# Swapping residues in a nanobody against Veg protein

The target was Veg, a small protein from bacteria of the family Lactobacillaceae. Its site combined helical surface with strands near the C-terminus and the neighbouring loops.

Target sequence: MPSSLQDIKFKLDAHVGEAVTVVAQAGRKKITERTGVLRSTFPSLFIVDLNEEANFERASYSYTDILTNNIDITFAD

Starting nanobody: QLQLVESGGGLVQAGGSMRLSCAASRNSNIIGMGWHRQAPGKQRELVAKIEARRIEYADSVKGRFTISRDNTKNTVYLQMNSLKVEDTAVYYCAAETLNTDPQYWGQGTQVTVSS

Co-folded model of the target and the binder:
């Protein structure tokens, strides 16, 4: 994994367990906004447990999308 | 590019209070925000930081200063109570981001505590 992606993963790993809002590009000028808890950071992607749905609702996102500004993450108090 | 704008500095008498504000141009991908200060002839030092769920204070300000953050307004605050002459410094807002950029800094705001 490139060092820039490793840096993003490392920083994000320190925030596992925090509430997050993720704003992501969904194609065709569509933007999604999802809220949840940062569950885990894997080598190439991270998992957010979503607030909105039944148990086991999850979203996965890539660190590349953070690097390229295709997704934005906000950490809540 | 992230921009940080400090406000609220000025002149205050010892024993007084002052509140600093720092507005970020965005709050996305920010993992921590805080305040540093630099007195004349001294190195810049951490004053207070919010990162993740943790708040950290320098020992010299603990119990007197309170850092807080407004989630609806990309803004961090520093409430400074029981001010002392040794608190006189330029106070800088700082932000750390998830991206590869180094730490972002504001332009600084002067706080002067007179006896």
């Amino acid at each position: 994994m490139p060092s820039s992606l490793q840096d993003i993963k490392f920083k994000l790993d320190a925030h596992v367990g925090e509430a997050v809002t993720v704003v992501a590009q969904a194609g065709r000028k569509k933007i999604t906004e999802r809220t949840g808890v940062l569950r885990s950071t894997f080598p190439s992607l991270f998992i957010v447990d979503l607030n909105e749905e039944a148990n086991f609702e999850r979203a996965s996102y890539s660190y590349t999308d953070i690097l390229t500004n295709n997704i934005d993450i906000t950490f809540a108090d | 590019q992230l921009q940080l704008v400090e406000s609220g500095g000025g002149l205050v008498q010892a024993g007084g209070s002052m509140r600093l504000s720092c507005a970020a141009s965005r709050n996305s991908n920010i993992i921590g925000m805080g305040w540093h200060r630099q007195a004349p002839g001294k190195q810049r030092e951490l004053v207070a930081k919010i990162e993740a769920r943790r708040i950290e204070y320098a020992d010299s300000v603990k119990g007197r200063f309170t850092i807080s953050r407004d989630n609806t307004k990309n803004t961090v605050y520093l409430q400074m109570n029981s001010l002392k002459v040794e608190d006189t410094a330029v106070y800088y807002c700082a932000a750390e981001t998830l991206n590869t950029d180094p730490q972002y800094w504001g332009q600084g705001t002067q706080v002067t505590v007179s006896s």

Every structure here was predicted, and every binding outcome was computed from those models rather than measured. Residues are numbered sequentially along each chain, not by an antibody scheme.

In the starting model, the binder's CDR1 loop placed N29 against target D72 and I73, and I31 against target K11, H15 and F75. In CDR2, A52 rested on target H15. In CDR3, L98 lay against target K11, L12 and I66, while N99 hydrogen-bonded to target K11, I66 and N69. Each design was made from the current lead, the best one up to that point, and compared with it.

1. R53→K left predicted binding about the same. This CDR2 arginine only grazed target E18, and the lysine grazed both E18 and D77, while binder N71 stopped packing against target D77. A long, positive side chain at the rim had replaced a similar one, which may be why so little changed. The starting nanobody remained the current lead.

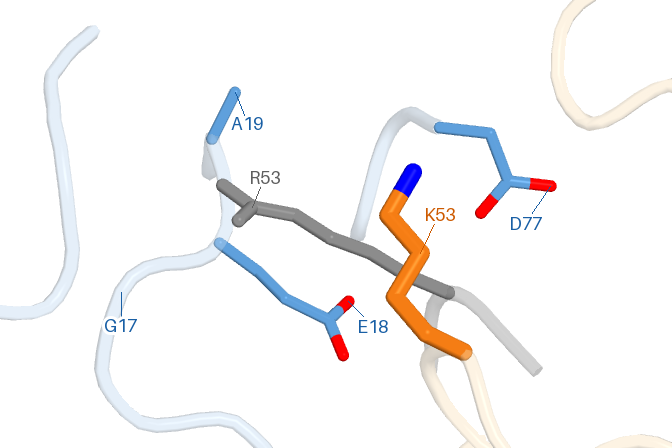
R53→K near target G17, E18, A19 and D77, with the old side chain in gray, the new one in orange and target residues in blue. Each close-up shows one of several predicted models, with close polar atoms joined by dashes; some don't hold up in repeat predictions, and the text doesn't count them.

2. N27→Q/A52→R was predicted to diminish binding. Binder N27 in CDR1 had leaned on target T74, and binder A52 on target H15, but the altered nanobody could not be placed reliably. Arginine may have been too bulky for the alanine's space, although either swap could have been responsible. Neither was kept.

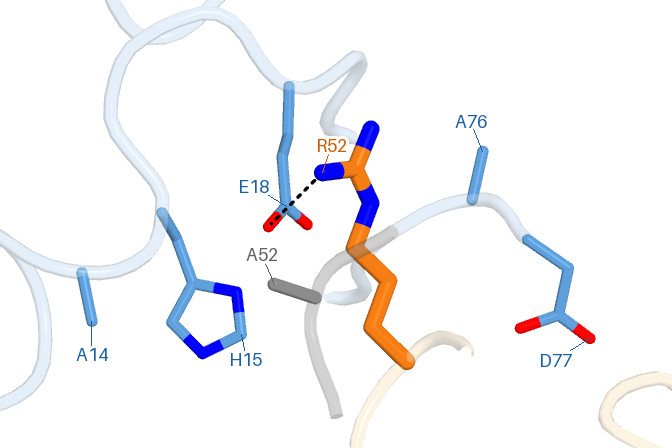
A52→R with target A14, H15, E18, A76 and D77.

3. With A52→V/R53→S, predicted binding was reduced. These CDR2 positions had provided packing on target H15 and a light touch on target E18, and no dependable complex emerged once they were changed. This second setback involving a larger residue at binder position 52 suggested limited room there, though the serine could also have mattered. The pair was dropped.

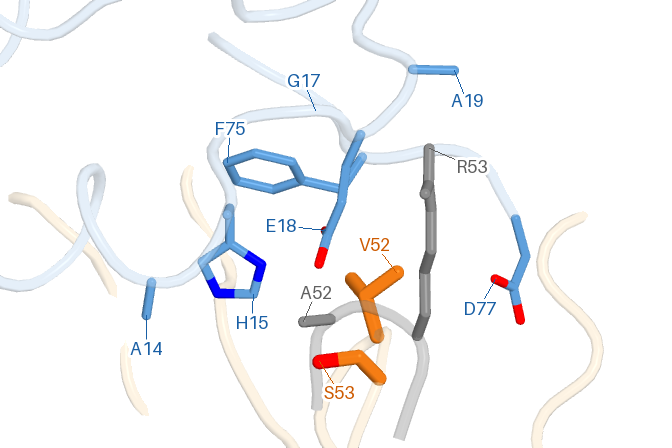
A52→V/R53→S beside target H15, E18, F75 and D77.

4. I30→T made no appreciable difference to predicted binding. The CDR1 isoleucine had only brushed target F75, and the smaller, polar threonine brushed I73 and F75. Binder N71 gained a hydrogen bond to the backbone of target F75. Position 30 seemed to contribute little to the interface, and the current lead stayed as it was.

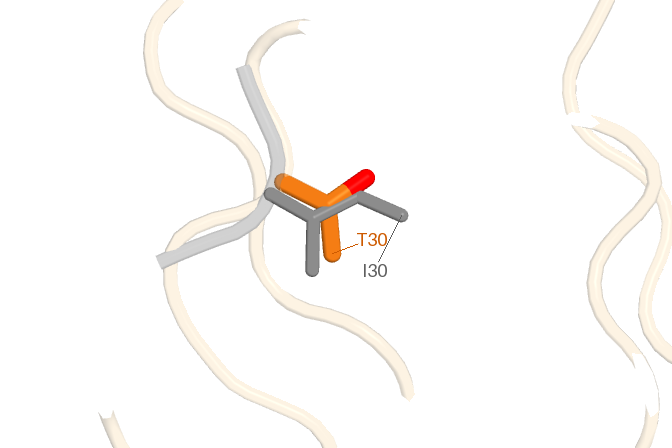
I30→T, with no target residue close enough to be drawn.

5. T100→D/D101→T was predicted to boost binding. In CDR3, T100 had packed against target S4, whereas D100 used its backbone to hydrogen-bond with target K11. Binder position 101 stayed peripheral, skimming target K11 before and both D7 and K11 afterwards, and binder N71 lost its packing on target D77. Moving the negative charge one place along may have suited the loop's position beside the lysine, but neither swap was tested alone. This design became the current lead.

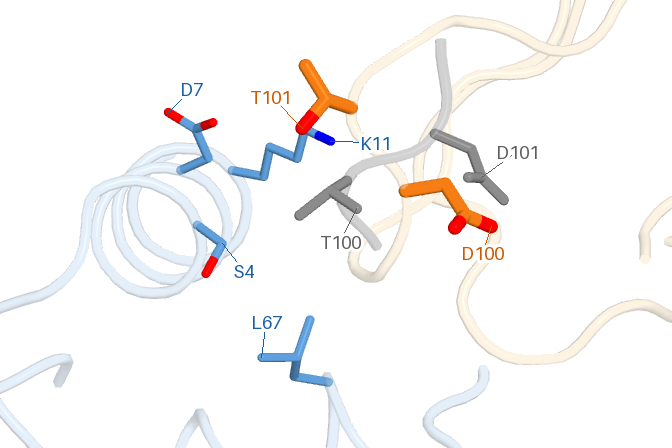
T100→D/D101→T with target S4, D7, K11 and L67.

6. S28→M/R53→N reduced predicted binding. Binder S28 had sat against target D72, while the longer methionine made only glancing contact with target N69 and D72. Binder R53 packed on target E18 in the current lead, but asparagine merely brushed target A76 and D77. Binder N29 also lost its hydrogen bond to target D72 and its backbone pairing with target I73. New contacts from binder N29 and N99 apparently did not compensate, and both swaps were discarded.

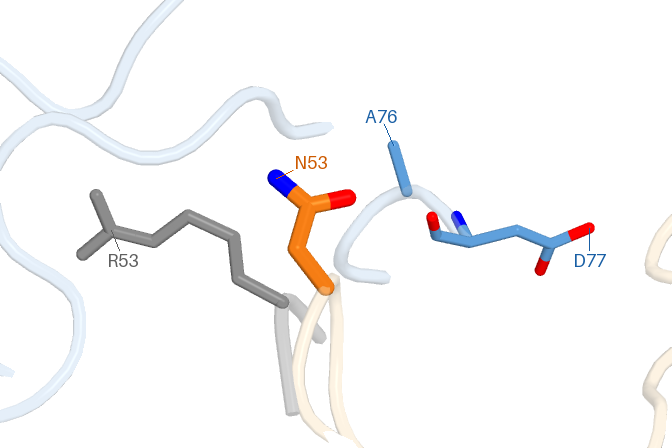
R53→N near target A76 and D77, with the old binder laid onto the new pose.

7. N99→Y was predicted to diminish binding sharply. The CDR3 asparagine had packed against target I66 and hydrogen-bonded to target N69, and with tyrosine the model found no convincing arrangement. A compact amide can make polar contacts at close quarters, which a large aromatic ring probably could not reproduce here. The asparagine stayed.

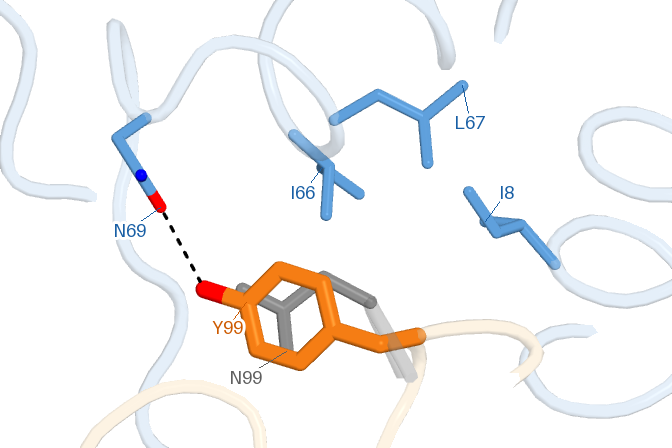
N99→Y with target I8, I66, L67 and N69.

8. Predicted binding was also greatly reduced by I31→L/N99→Y. Binder I31 had covered target K11, H15 and F75, and binder N99 had engaged target I66 and N69, but the new complex was too uncertain to interpret. Since the tyrosine alone had already caused a large drop, this design said little about the leucine. It was set aside.

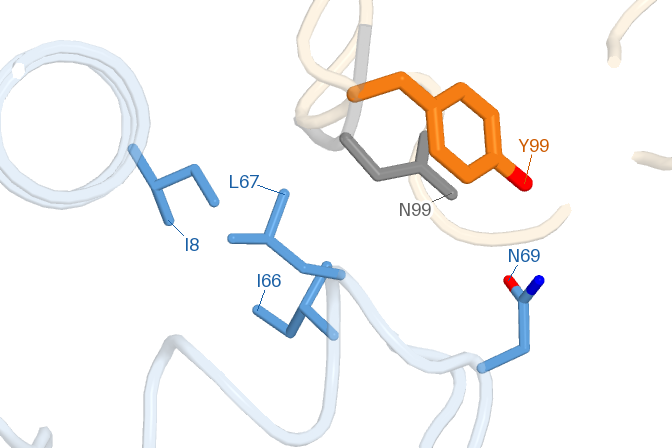
The N99→Y swap of this pair, beside target I8, I66, L67 and N69.

9. N99→Y/Q103→S strongly diminished predicted binding. Binder Q103, further along CDR3, had made no lasting contact with the target, and the altered nanobody had no reliable placement. Shortening that side chain evidently could not make up for replacing the asparagine next to target I66 and N69. The current lead was retained.

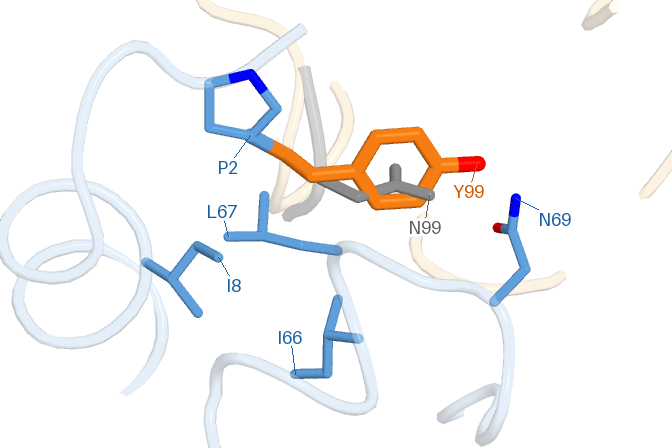
N99→Y among target P2, I8, I66, L67 and N69.

10. For T97→N, predicted binding was much reduced. Binder T97 in CDR3 had hydrogen-bonded to target K11 through its backbone, and the asparagine version gave no trustworthy complex. Asparagine has the same backbone atoms, so the contacts did not explain the loss, although an effect on loop shape was possible. The swap was not carried forward.

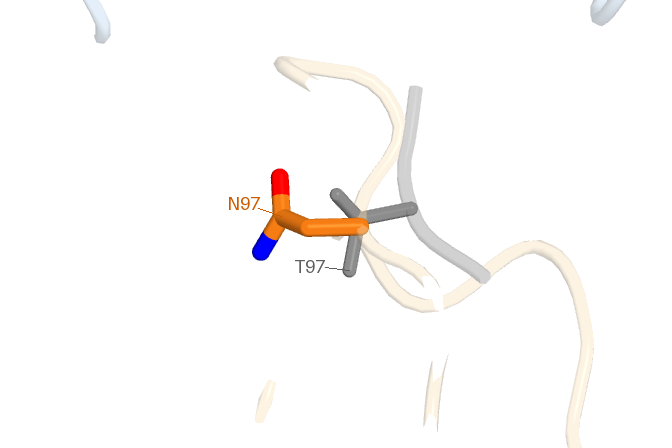
T97→N, with no target residue near enough to appear.

11. N29→I was predicted to diminish binding severely. This CDR1 asparagine had hydrogen-bonded to target D72 and held the backbone of target I73 through both its side chain and its own backbone. With isoleucine, no credible binding arrangement was found. An exposed strand edge offers polar groups that a hydrocarbon side chain cannot satisfy, which was a likely cause. Binder N29 was kept.

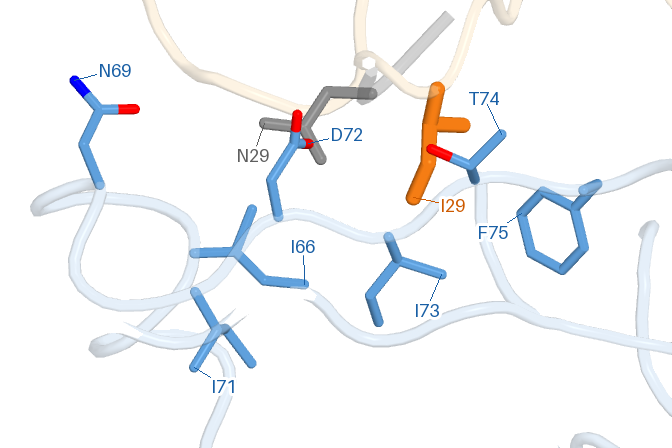
N29→I with target I66, N69 and the stretch from I71 to F75.

12. I31→L/G32→S improved predicted binding. In CDR1, leucine met the same target residues as isoleucine had, K11, H15 and F75, and position 32 made no persistent contact before or after. The differences appeared nearby: binder N29 gained hydrogen bonds to target N69 and the I71 backbone, plus packing on target D72. It gave up its backbone pairing with target I73, and binder S28 stopped packing on target D72. The loop may have settled differently along the strand, though neither swap could be credited alone. Both entered the current lead.

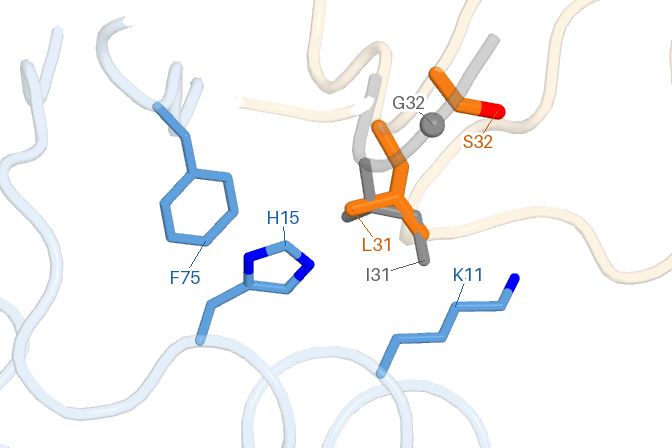
I31→L/G32→S beside target K11, H15 and F75.

13. With L31→Y/L98→Y, predicted binding was heavily reduced. Binder Y31 kept the contact with target K11 but lost H15 and F75. Binder Y98 still met target K11 and L12, but left I66 for H15, I73 and F75, hydrogen-bonding to the histidine. CDR2 contacts shifted too, with binder E51 losing its hold on target H15. The two rings may have crowded a surface that leucines fitted well, and the design was dropped.

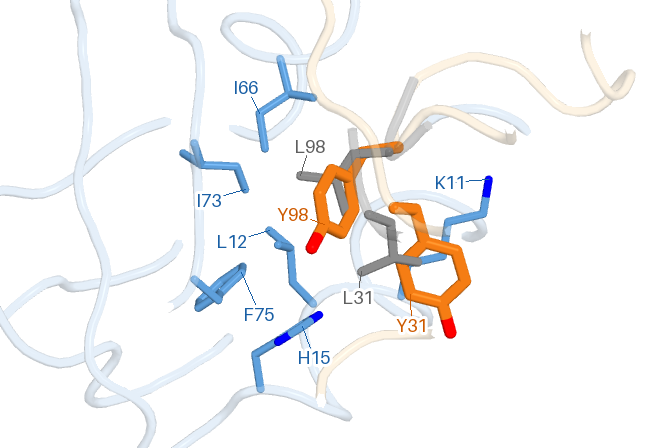
L31→Y/L98→Y with target K11, L12, H15, I66, I73 and F75.

14. N99→Y, made on the updated lead, was again predicted to diminish binding greatly. Here the asparagine had packed against target I66 and L67 and hydrogen-bonded to target N69 and the I66 backbone. Tyrosine once more left the complex unresolved, so the changes in CDR1 had apparently made this position no more tolerant of a ring. The current lead stood.

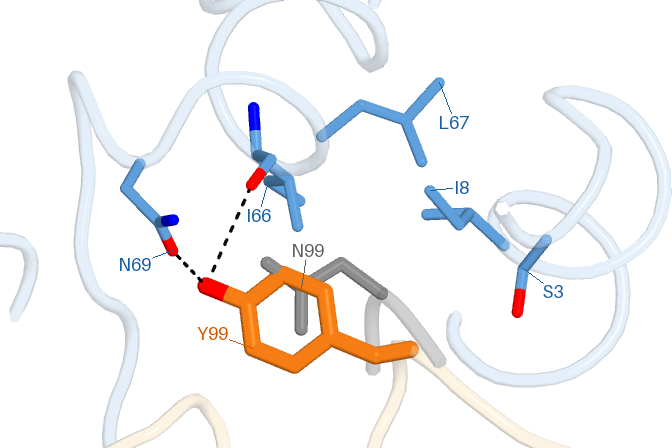
N99→Y near target S3, I8, I66, L67 and N69.

15. L98→Y on its own reduced predicted binding by a wide margin. The tyrosine kept target K11 and L12 but traded I66 for I73 and F75, while binder L31 lost its contact with target F75. The ring seemed to intrude on the other leucine's space, so reaching more target residues did not mean a better fit. This swap was enough for a large loss even without L31→Y, and it was rejected.

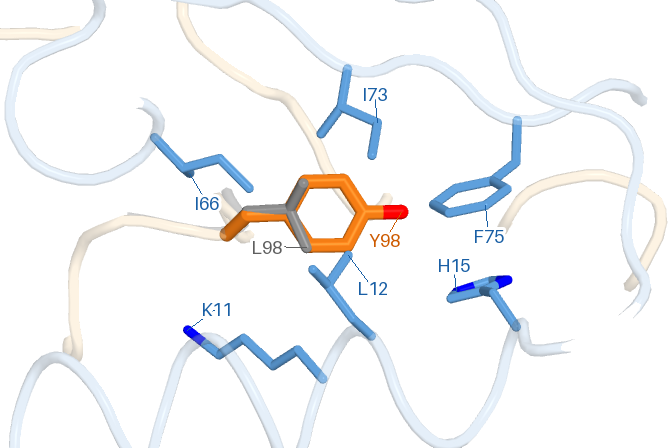
L98→Y among target K11, L12, H15, I66, I73 and F75.

16. T97→Q was predicted to boost binding. Glutamine preserved the backbone hydrogen bond to target K11, and the gains lay elsewhere: binder N29 packed on target I66, binder I50 met target D77, and binder R69 hydrogen-bonded to the backbone of target F75. The benefit was therefore probably indirect. The contacts did not reveal why glutamine helped when asparagine, only one methylene shorter, had fared so badly. The swap joined the current lead.

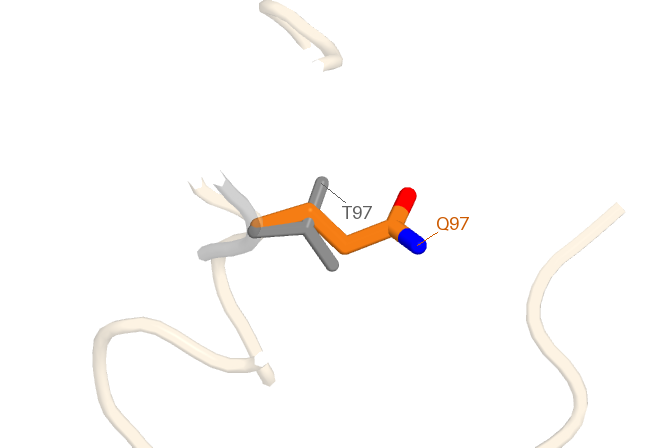
T97→Q, with no target residue within drawing range.

17. After A52→G, predicted binding was improved. The CDR2 alanine had by now been resting on target F75, whereas glycine only skimmed target H15, E18 and F75. Next door, binder R53 left target D77 to pack on target E18 and form a backbone hydrogen bond with it. Binder R69 exchanged its hydrogen bond to target F75 for packing, and binder I50 lost target D77. Removing the methyl group may have given the loop room or flexibility to settle, consistent with the setbacks in pairs containing arginine or valine here. The glycine was kept.

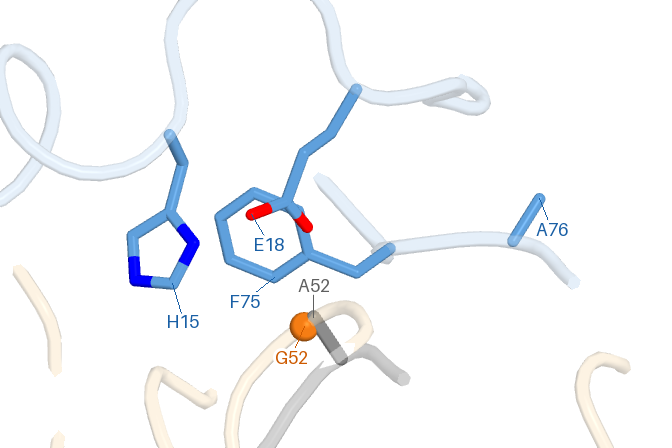
A52→G with target H15, E18, F75 and A76.

The best design overall carried I31→L/G32→S/A52→G/T97→Q/T100→D/D101→T. Its predicted binding was greatly improved over the start, and its interface was modelled with confidence.

Final nanobody: QLQLVESGGGLVQAGGSMRLSCAASRNSNILSMGWHRQAPGKQRELVAKIEGRRIEYADSVKGRFTISRDNTKNTVYLQMNSLKVEDTAVYYCAAEQLNDTPQYWGQGTQVTVSS

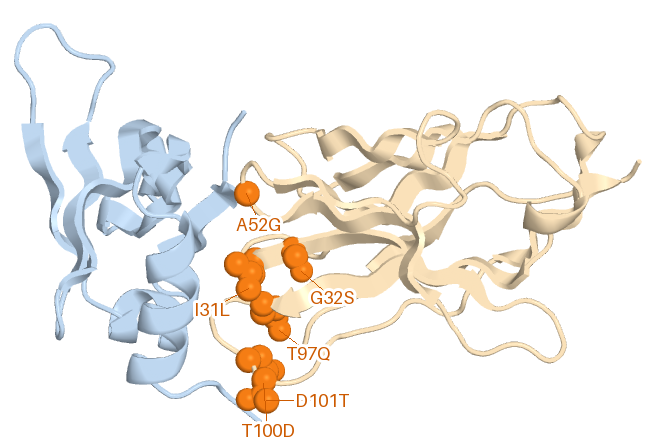
The whole final complex, with the target in pale blue, the binder in pale orange and side chains that differ from the start as orange spheres.

Against this target, the predictions favored two compact polar anchors and an aliphatic one. Binder N29 hydrogen-bonded along target N69, I71, D72 and I73, and binder N99 fitted against target I66, L67 and N69. Binder L98 covered target K11, L12 and I66, with leucine or isoleucine at binder position 31 also packing on the lysine. Target K11 drew hydrogen bonds from the CDR3 backbone as well, where the models preferred Q97 and the D100/T101 pair.

Around that core, they favored glycine at binder position 52, and L31 together with S32. The final model also paired binder E51 with target H15, binder R53 with target E18, and framework residues R69 and N71 with target D77. The predictions argued against tyrosine at binder positions 98 and 99, isoleucine at 29, asparagine at 97 and, less certainly, larger side chains at 52. On the whole they favored keeping the anchors intact and adjusting the loop residues around them.